# Redesigning a minibinder against a bacterial antitoxin

Our target is a bacterial antitoxin: METPVSAAHPRITIDPNICHGQPTVRGLRYPVQNVREYLASGMTEAEILADYPDLEAEDLRACQAYGAD

We start from this minibinder: SIFEKYGVFVVRDKNGKVVLVDKNGNELTDAQILKLQDKFIRAVEKGKIDIEDVIDLFFKNFKSTSNPRLRLAFKNIFSYFFGPEEAARLLQ

Structure prediction before any mutation:
């Protein structure tokens, strides 16, 4: 992976070749904003992980932490 | 329409607001709209839906809508495939 990884947000990838340079989870095609919206919509972590099995619980926390900065 | 494959139907309420309902007539929740958004994204990626058909659907049915959740879903779909700048242009 050739993208910069923030020292504060090691699970967040910014790569111009992935989702047009939007922040994504671990180089997967999951924009951080979309993941944050899943949580804001009232989905539980368990529901999100069941629906999106490529994601991990720590990914959800990383997305929340990234948006809080 | 494309939505019918997912058991979803487009209706207008008495104020002219476009809403999505399930086969029982229940309005989709925010979480259900986000899941539908992601199903569209994956379907376009797999070649099951042409992105141009999604654009046409937006312009014909949703561009004039005041429903912010639906507008956000289309913004997310277009941002995914074209980037945030082009998505913003399409939503104007």
């Amino acid at each position: 992976m050739e993208t910069p990884v923030s020292a504060a947000h090691p699970r967040i990838t910014i790569d111009p070749n992935i989702c047009h340079g939007q922040p994504t989870v671990r180089g997967l095609r999951y924009p951080v904003q979309n993941v944050r919206e899943y949580l804001a919509s009232g989905m539980t972590e368990a529901e999100i992980l069941a629906d999106y099995p490529d994601l991990e619980a720590e990914d959800l926390r990383a997305c929340q932490a990234y948006g809080a900065d | 329409s494309i939505f019918e494959k997912y058991g979803v139907f487009v209706v207008r309420d008495k104020n002219g607001k476009v809403v999505l309902v399930d086969k029982n007539g229940n309005e989709l929740t925010d979480a259900q709209i986000l899941k539908l958004q992601d199903k569209f994204i994956r379907a376009v990626e797999k070649g099951k839906i042409d992105i141009e058909d999604v654009i046409d659907l937006f312009f014909k049915n949703f561009k004039s809508t005041s429903n912010p959740r639906l507008r956000l879903a289309f913004k997310n779909i277009f941002s995914y495939f074209f980037g945030p700048e082009e998505a913003a242009r399409l939503l104007q």

Every structure and binding effect I describe is computed, and none is measured.

## 1. F82L

Let's begin in the binder's fourth helix, where F82 just grazes the target's H20, and swap it for leucine. Against the target, F82L makes for a worse predicted binder. The mutant has no reliable pose, and so faint a contact doesn't explain the loss. We keep the parent sequence, our best design so far.

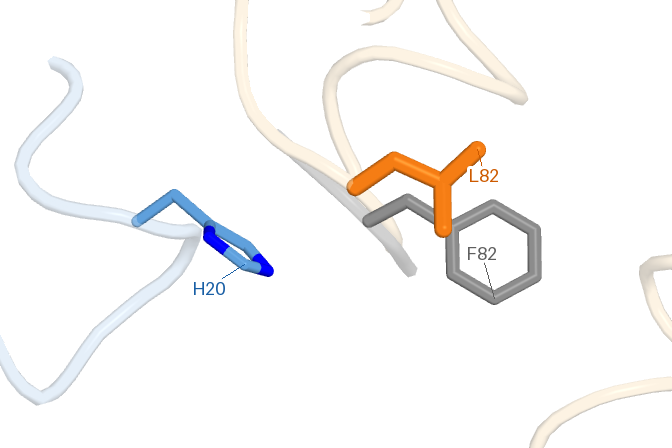
F82L beside target H20, with the old side chain gray, the new one orange and target residues blue. Dashes in these pictures mark polar contacts in a single prediction; the text counts only contacts that most of the models share.

## 2. Y80W

On the same helix, Y80 rests against the target's C19, R29 and P31 and hydrogen-bonds to that arginine. Carrying Y80W, the binder is predicted to be far weaker than the parent sequence. Its placement becomes uncertain, so I can only infer that tryptophan's rigid double ring is too bulky here.

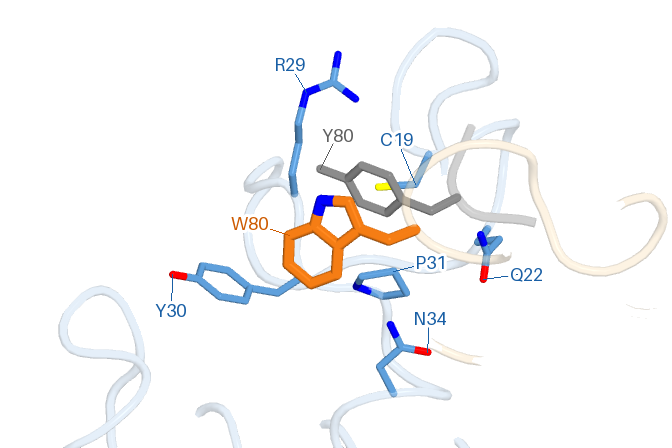
Y80W among target residues C19, Q22, R29, Y30, P31 and N34.

## 3. G83T

Next, threonine replaces G83, a binder loop residue that brushes target H20. As a variant of the parent sequence, G83T is a much weaker binder in the prediction. No dependable contacts emerge. Glycine allows backbone angles that a branched residue resists, and this turn may need that freedom.

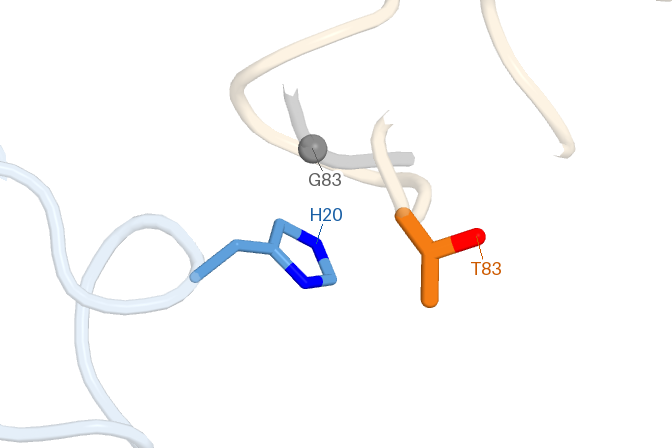
G83T next to target H20.

## 4. Q37Y and F81I

Now take two swaps together. The binder's Q37, in its second helix, lightly touches target N34, while its F81 makes a backbone hydrogen bond to target H20. With Q37Y and F81I, we expect it to bind much less strongly. There is no clear pose to inspect. Isoleucine might distort the backbone behind that bond, but I can't separate the swaps.

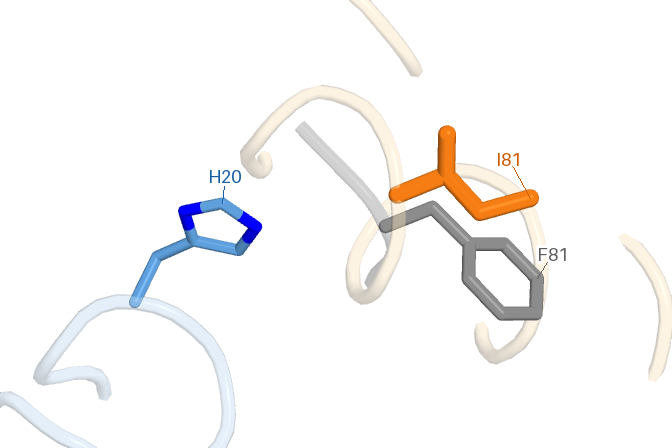
F81I, one swap of the pair, with target H20.

## 5. L34K

In the second helix, L34 lies against the target's E37 and Y38, and this mutant puts lysine there. I'd call L34K a heavy loser for predicted binding. You might imagine lysine pairing with the glutamate, but no trustworthy arrangement appears. Leucine's nonpolar surface probably matters more, since burying a charge is costly.

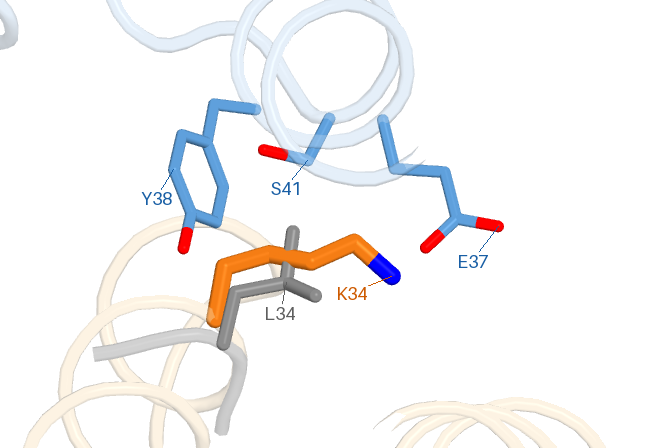
L34K facing target E37, Y38 and S41.

## 6. D38L

One turn along, leucine replaces the binder's D38, which nestles against the target's Y38 and Y52 and hydrogen-bonds to both. Against the target, D38L makes for a far worse computed binder. The pose is unresolved, but the chemistry suggests a reason: a carboxylate accepts hydrogen bonds from tyrosine hydroxyls, and leucine cannot.

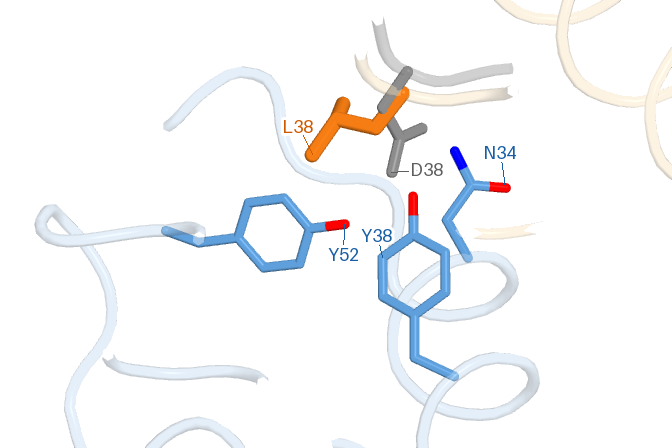
D38L with target N34, Y38 and Y52.

## 7. E45K

The binder's E45, also in the second helix, forms a salt bridge with target R29. Lysine reverses its charge. Carrying E45K, the binder is expected to be far weaker than the parent sequence. We get no firm placement, though attraction has plausibly turned into repulsion.

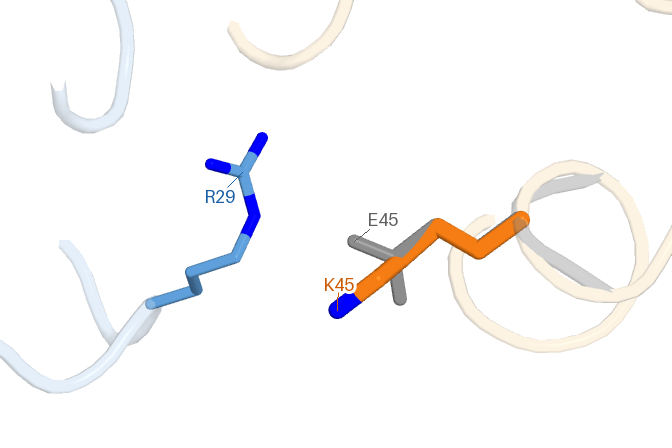
E45K near target R29, with the mutant laid onto the earlier design's pose.

## 8. E45D and Y80G

Here we shorten that same acid and also remove the binder's Y80 side chain from the target's C19, R29 and P31. As a variant of the parent sequence, this double mutant is a much weaker predicted binder. Its contacts can't be read reliably. Aspartate may fall short of the arginine, and glycine may leave a gap or loosen the helix; either could contribute.

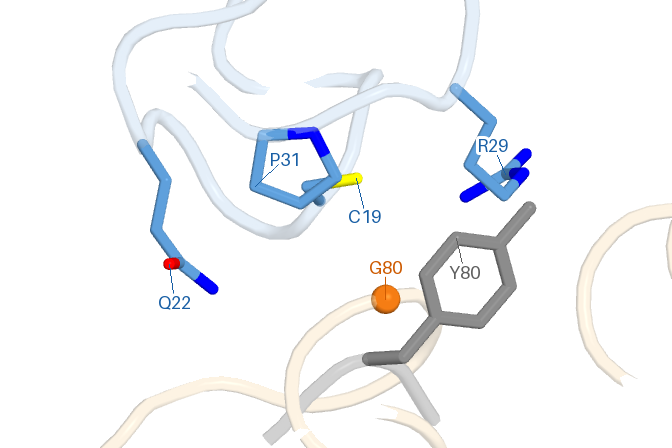
Y80G, one swap of the pair, with target C19, Q22, R29 and P31.

## 9. A31G

Early in the second helix, A31 sits against target M43. If we swap it for glycine, the binder is predicted to hold the target less strongly. With no convincing pose, I can only suggest that we lose a small hydrophobic contact, some helix stability, or both.

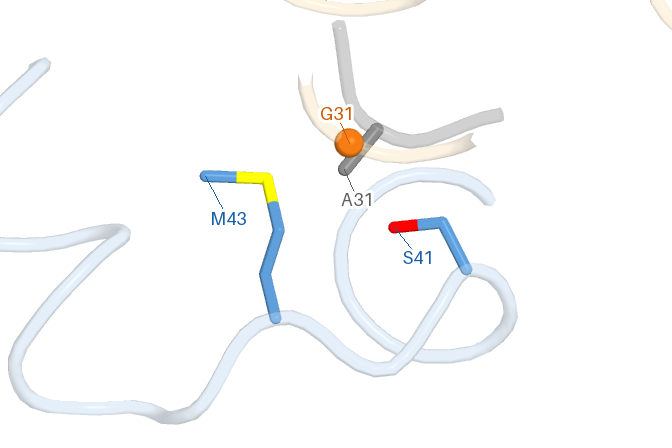
A31G beside target S41 and M43.

## 10. F81D

Back to the binder's F81 and its backbone bond to target H20, this time with aspartate as the only swap. I'd call F81D a loser for modelled binding, by a wide margin. The complex is poorly defined. Aspartate has the same backbone atoms, so I suspect the large nonpolar side chain helps hold them in position.

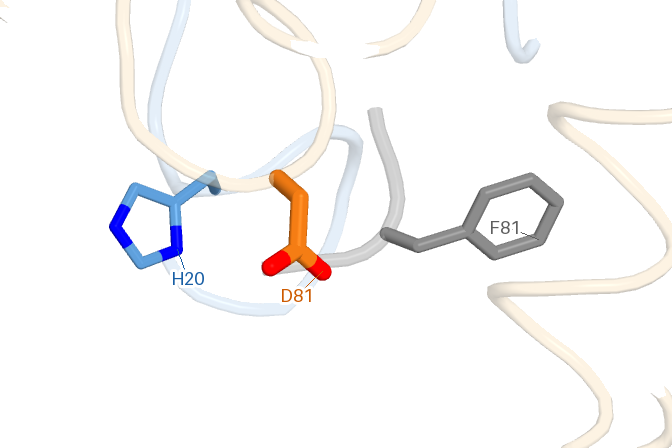
F81D next to target H20.

## 11. E45G

What if the binder's E45, the partner of target R29, becomes glycine? Against the target, E45G makes for a far worse predicted binder. Again the placement is unreliable. This swap adds no positive charge, so losing the salt bridge may be enough to hurt, although glycine could also weaken the helix.

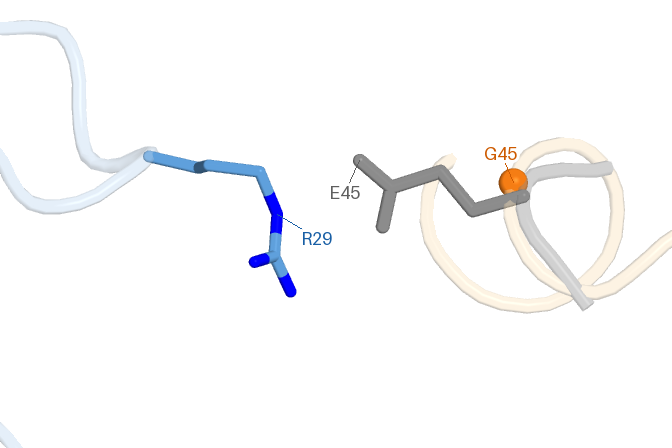
E45G opposite target R29.

## 12. D30H

Still working from the starting design, we put histidine at D30, which leans on target S41 from the binder's second helix. Carrying D30H, the binder is predicted to be stronger than the parent sequence, and we carry the swap forward.

H30 leans on the same serine, so the contacts don't explain the gain. Perhaps a mostly neutral ring is easier to tuck against the target than a strongly hydrated carboxylate.

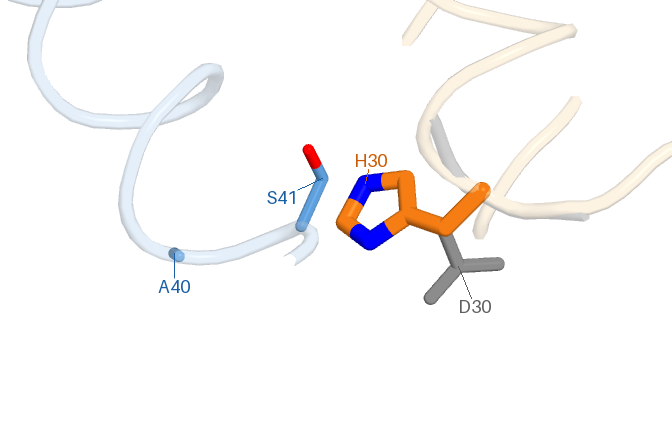
D30H with target A40 and S41.

## 13. D38V and P84L

Valine now replaces the binder's D38, the partner of target Y38 and Y52, while leucine replaces P84, which meets target Q22 from the fifth helix. As a variant of the parent sequence, the pair is computed to be a far weaker binder. No credible pose results. Valine, like leucine earlier, can't accept those hydrogen bonds, but losing the proline may matter too.

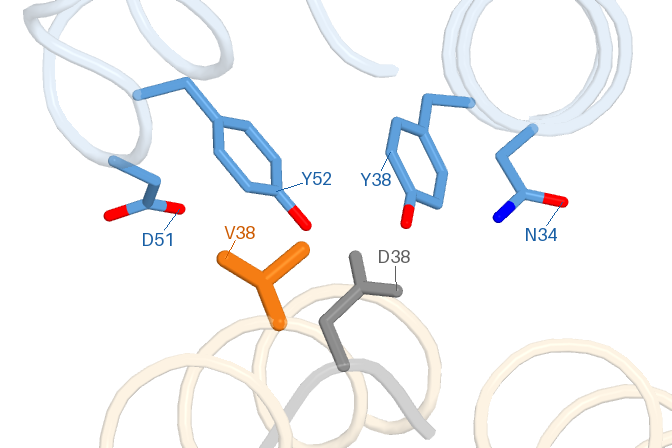
D38V, one swap of the pair, with target N34, Y38, D51 and Y52.

## 14. D50S and L72K

The binder's D50 sits in a loop with no lasting target contact, and its L72, in the fourth helix, presses against target E37. If we make both D50S and L72K, the design is expected to bind more strongly. Both join the parent sequence.

K72 keeps that packing and adds a salt bridge to the glutamate, while S50 still has no steady partner. Elsewhere, the binder's R42 loses its hydrogen bond to the backbone of target R29. The new charge pair is a tempting explanation, but neither swap is tested alone.

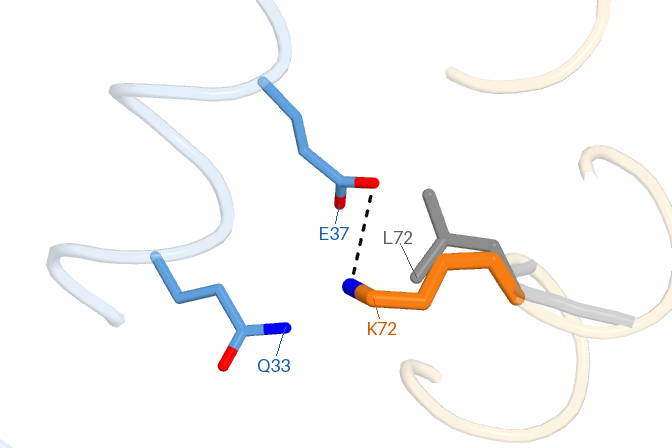
L72K, one swap of the pair, with target Q33 and E37.

## 15. F82L

F82L comes up again in the current parent sequence, where the binder's F82 still only skims target H20. I'd call it roughly neutral for predicted binding, and we keep phenylalanine. Leucine skims the histidine too. The same swap hurt earlier, so its effect seems to depend on the surrounding sequence, in a way these contacts don't reveal.

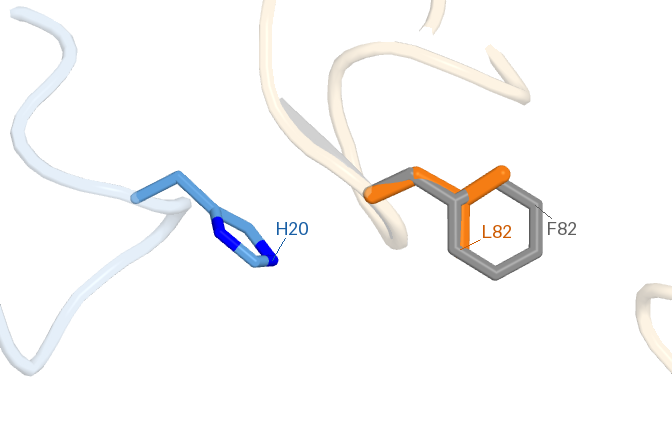
F82L beside target H20.

## 16. E45R and Y80F

In this parent sequence, E45 hardly reaches target R29, and Y80 lies against target C19, R29 and P31 without its earlier hydrogen bond. We swap them for arginine and phenylalanine. Against the target, the pair makes for a worse modelled binder.

R45 brings a positive charge close to target R29, and F80 keeps target C19 and R29 but loses P31. The binder's K35 gains a salt bridge to target E47, evidently too little to compensate. Repulsion fits the earlier lysine result, though reduced packing could share the blame.

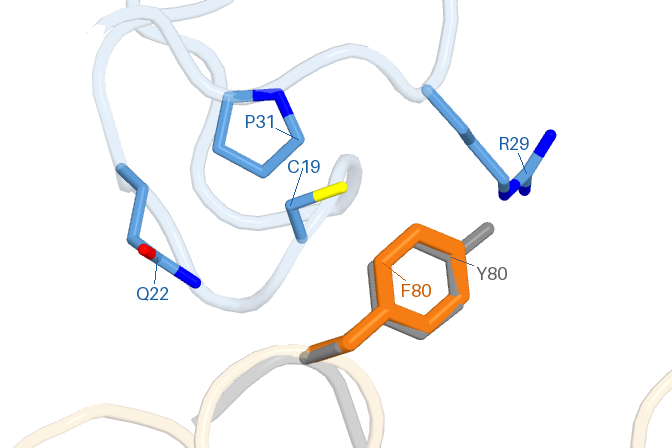
Y80F, one swap of the pair, with target C19, Q22, R29 and P31.

## 17. Y80M

Now methionine alone replaces the binder's Y80 against target C19, R29 and P31. Carrying Y80M, the binder is predicted to be stronger than the parent sequence, so we keep it.

M80 covers the same patch. The binder's R42 regains its hydrogen bond to the backbone of target R29, although their like charges come close, and its E45 now settles against that target arginine. My inference is that a flexible, nonpolar chain fills this site while letting its neighbors adjust.

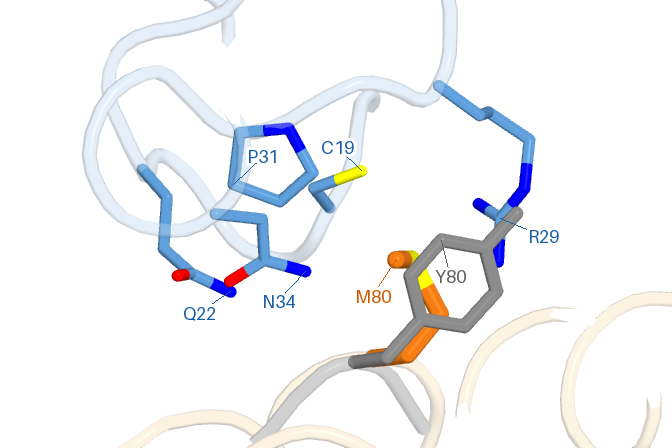
Y80M among target C19, Q22, R29, P31 and N34.

## What this target wants

Our best design carries D30H, D50S, L72K and Y80M, and is predicted to bind far better than the start, with a confidently modelled interface.

Here is its sequence: SIFEKYGVFVVRDKNGKVVLVDKNGNELTHAQILKLQDKFIRAVEKGKISIEDVIDLFFKNFKSTSNPRLRKAFKNIFSMFFGPEEAARLLQ

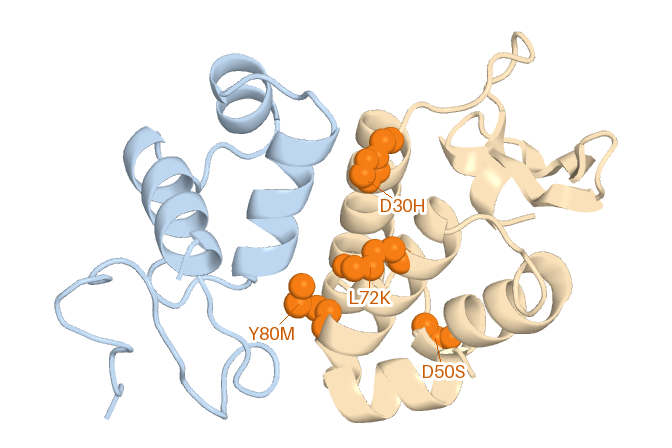
The final complex, with the target pale blue, the binder pale orange and side chains changed from the start as orange spheres.

Along the binder's second helix, the predictions favor histidine at 30 against target S41, alanine at 31 against target M43, and leucine at 34 against target E37, Y38 and M43. They also favor matched polar partners: aspartate at 38 for target Y38 and Y52, and glutamate at 45 for target R29. The binder's K35 pairs with target D51 and its R42 bonds to the target backbone, though neither is ever swapped.

On the fourth helix, they favor methionine at 80 for target C19, R29 and P31, and phenylalanine at 81, whose backbone bonds to target H20. Lysine at 72 appears to suit target E37, with the caveat that it arrives alongside D50S. The binder's N76 also bonds to that glutamate, while its S79 and P84 meet target Q22.

As for what to avoid in the binder, the predictions argue against lysine at 34, aspartate at 81, a nonpolar residue at 38, a positive charge at 45 and tryptophan at 80. They favor keeping glycine out of the helical contact positions, and leaving it in the loop at 83.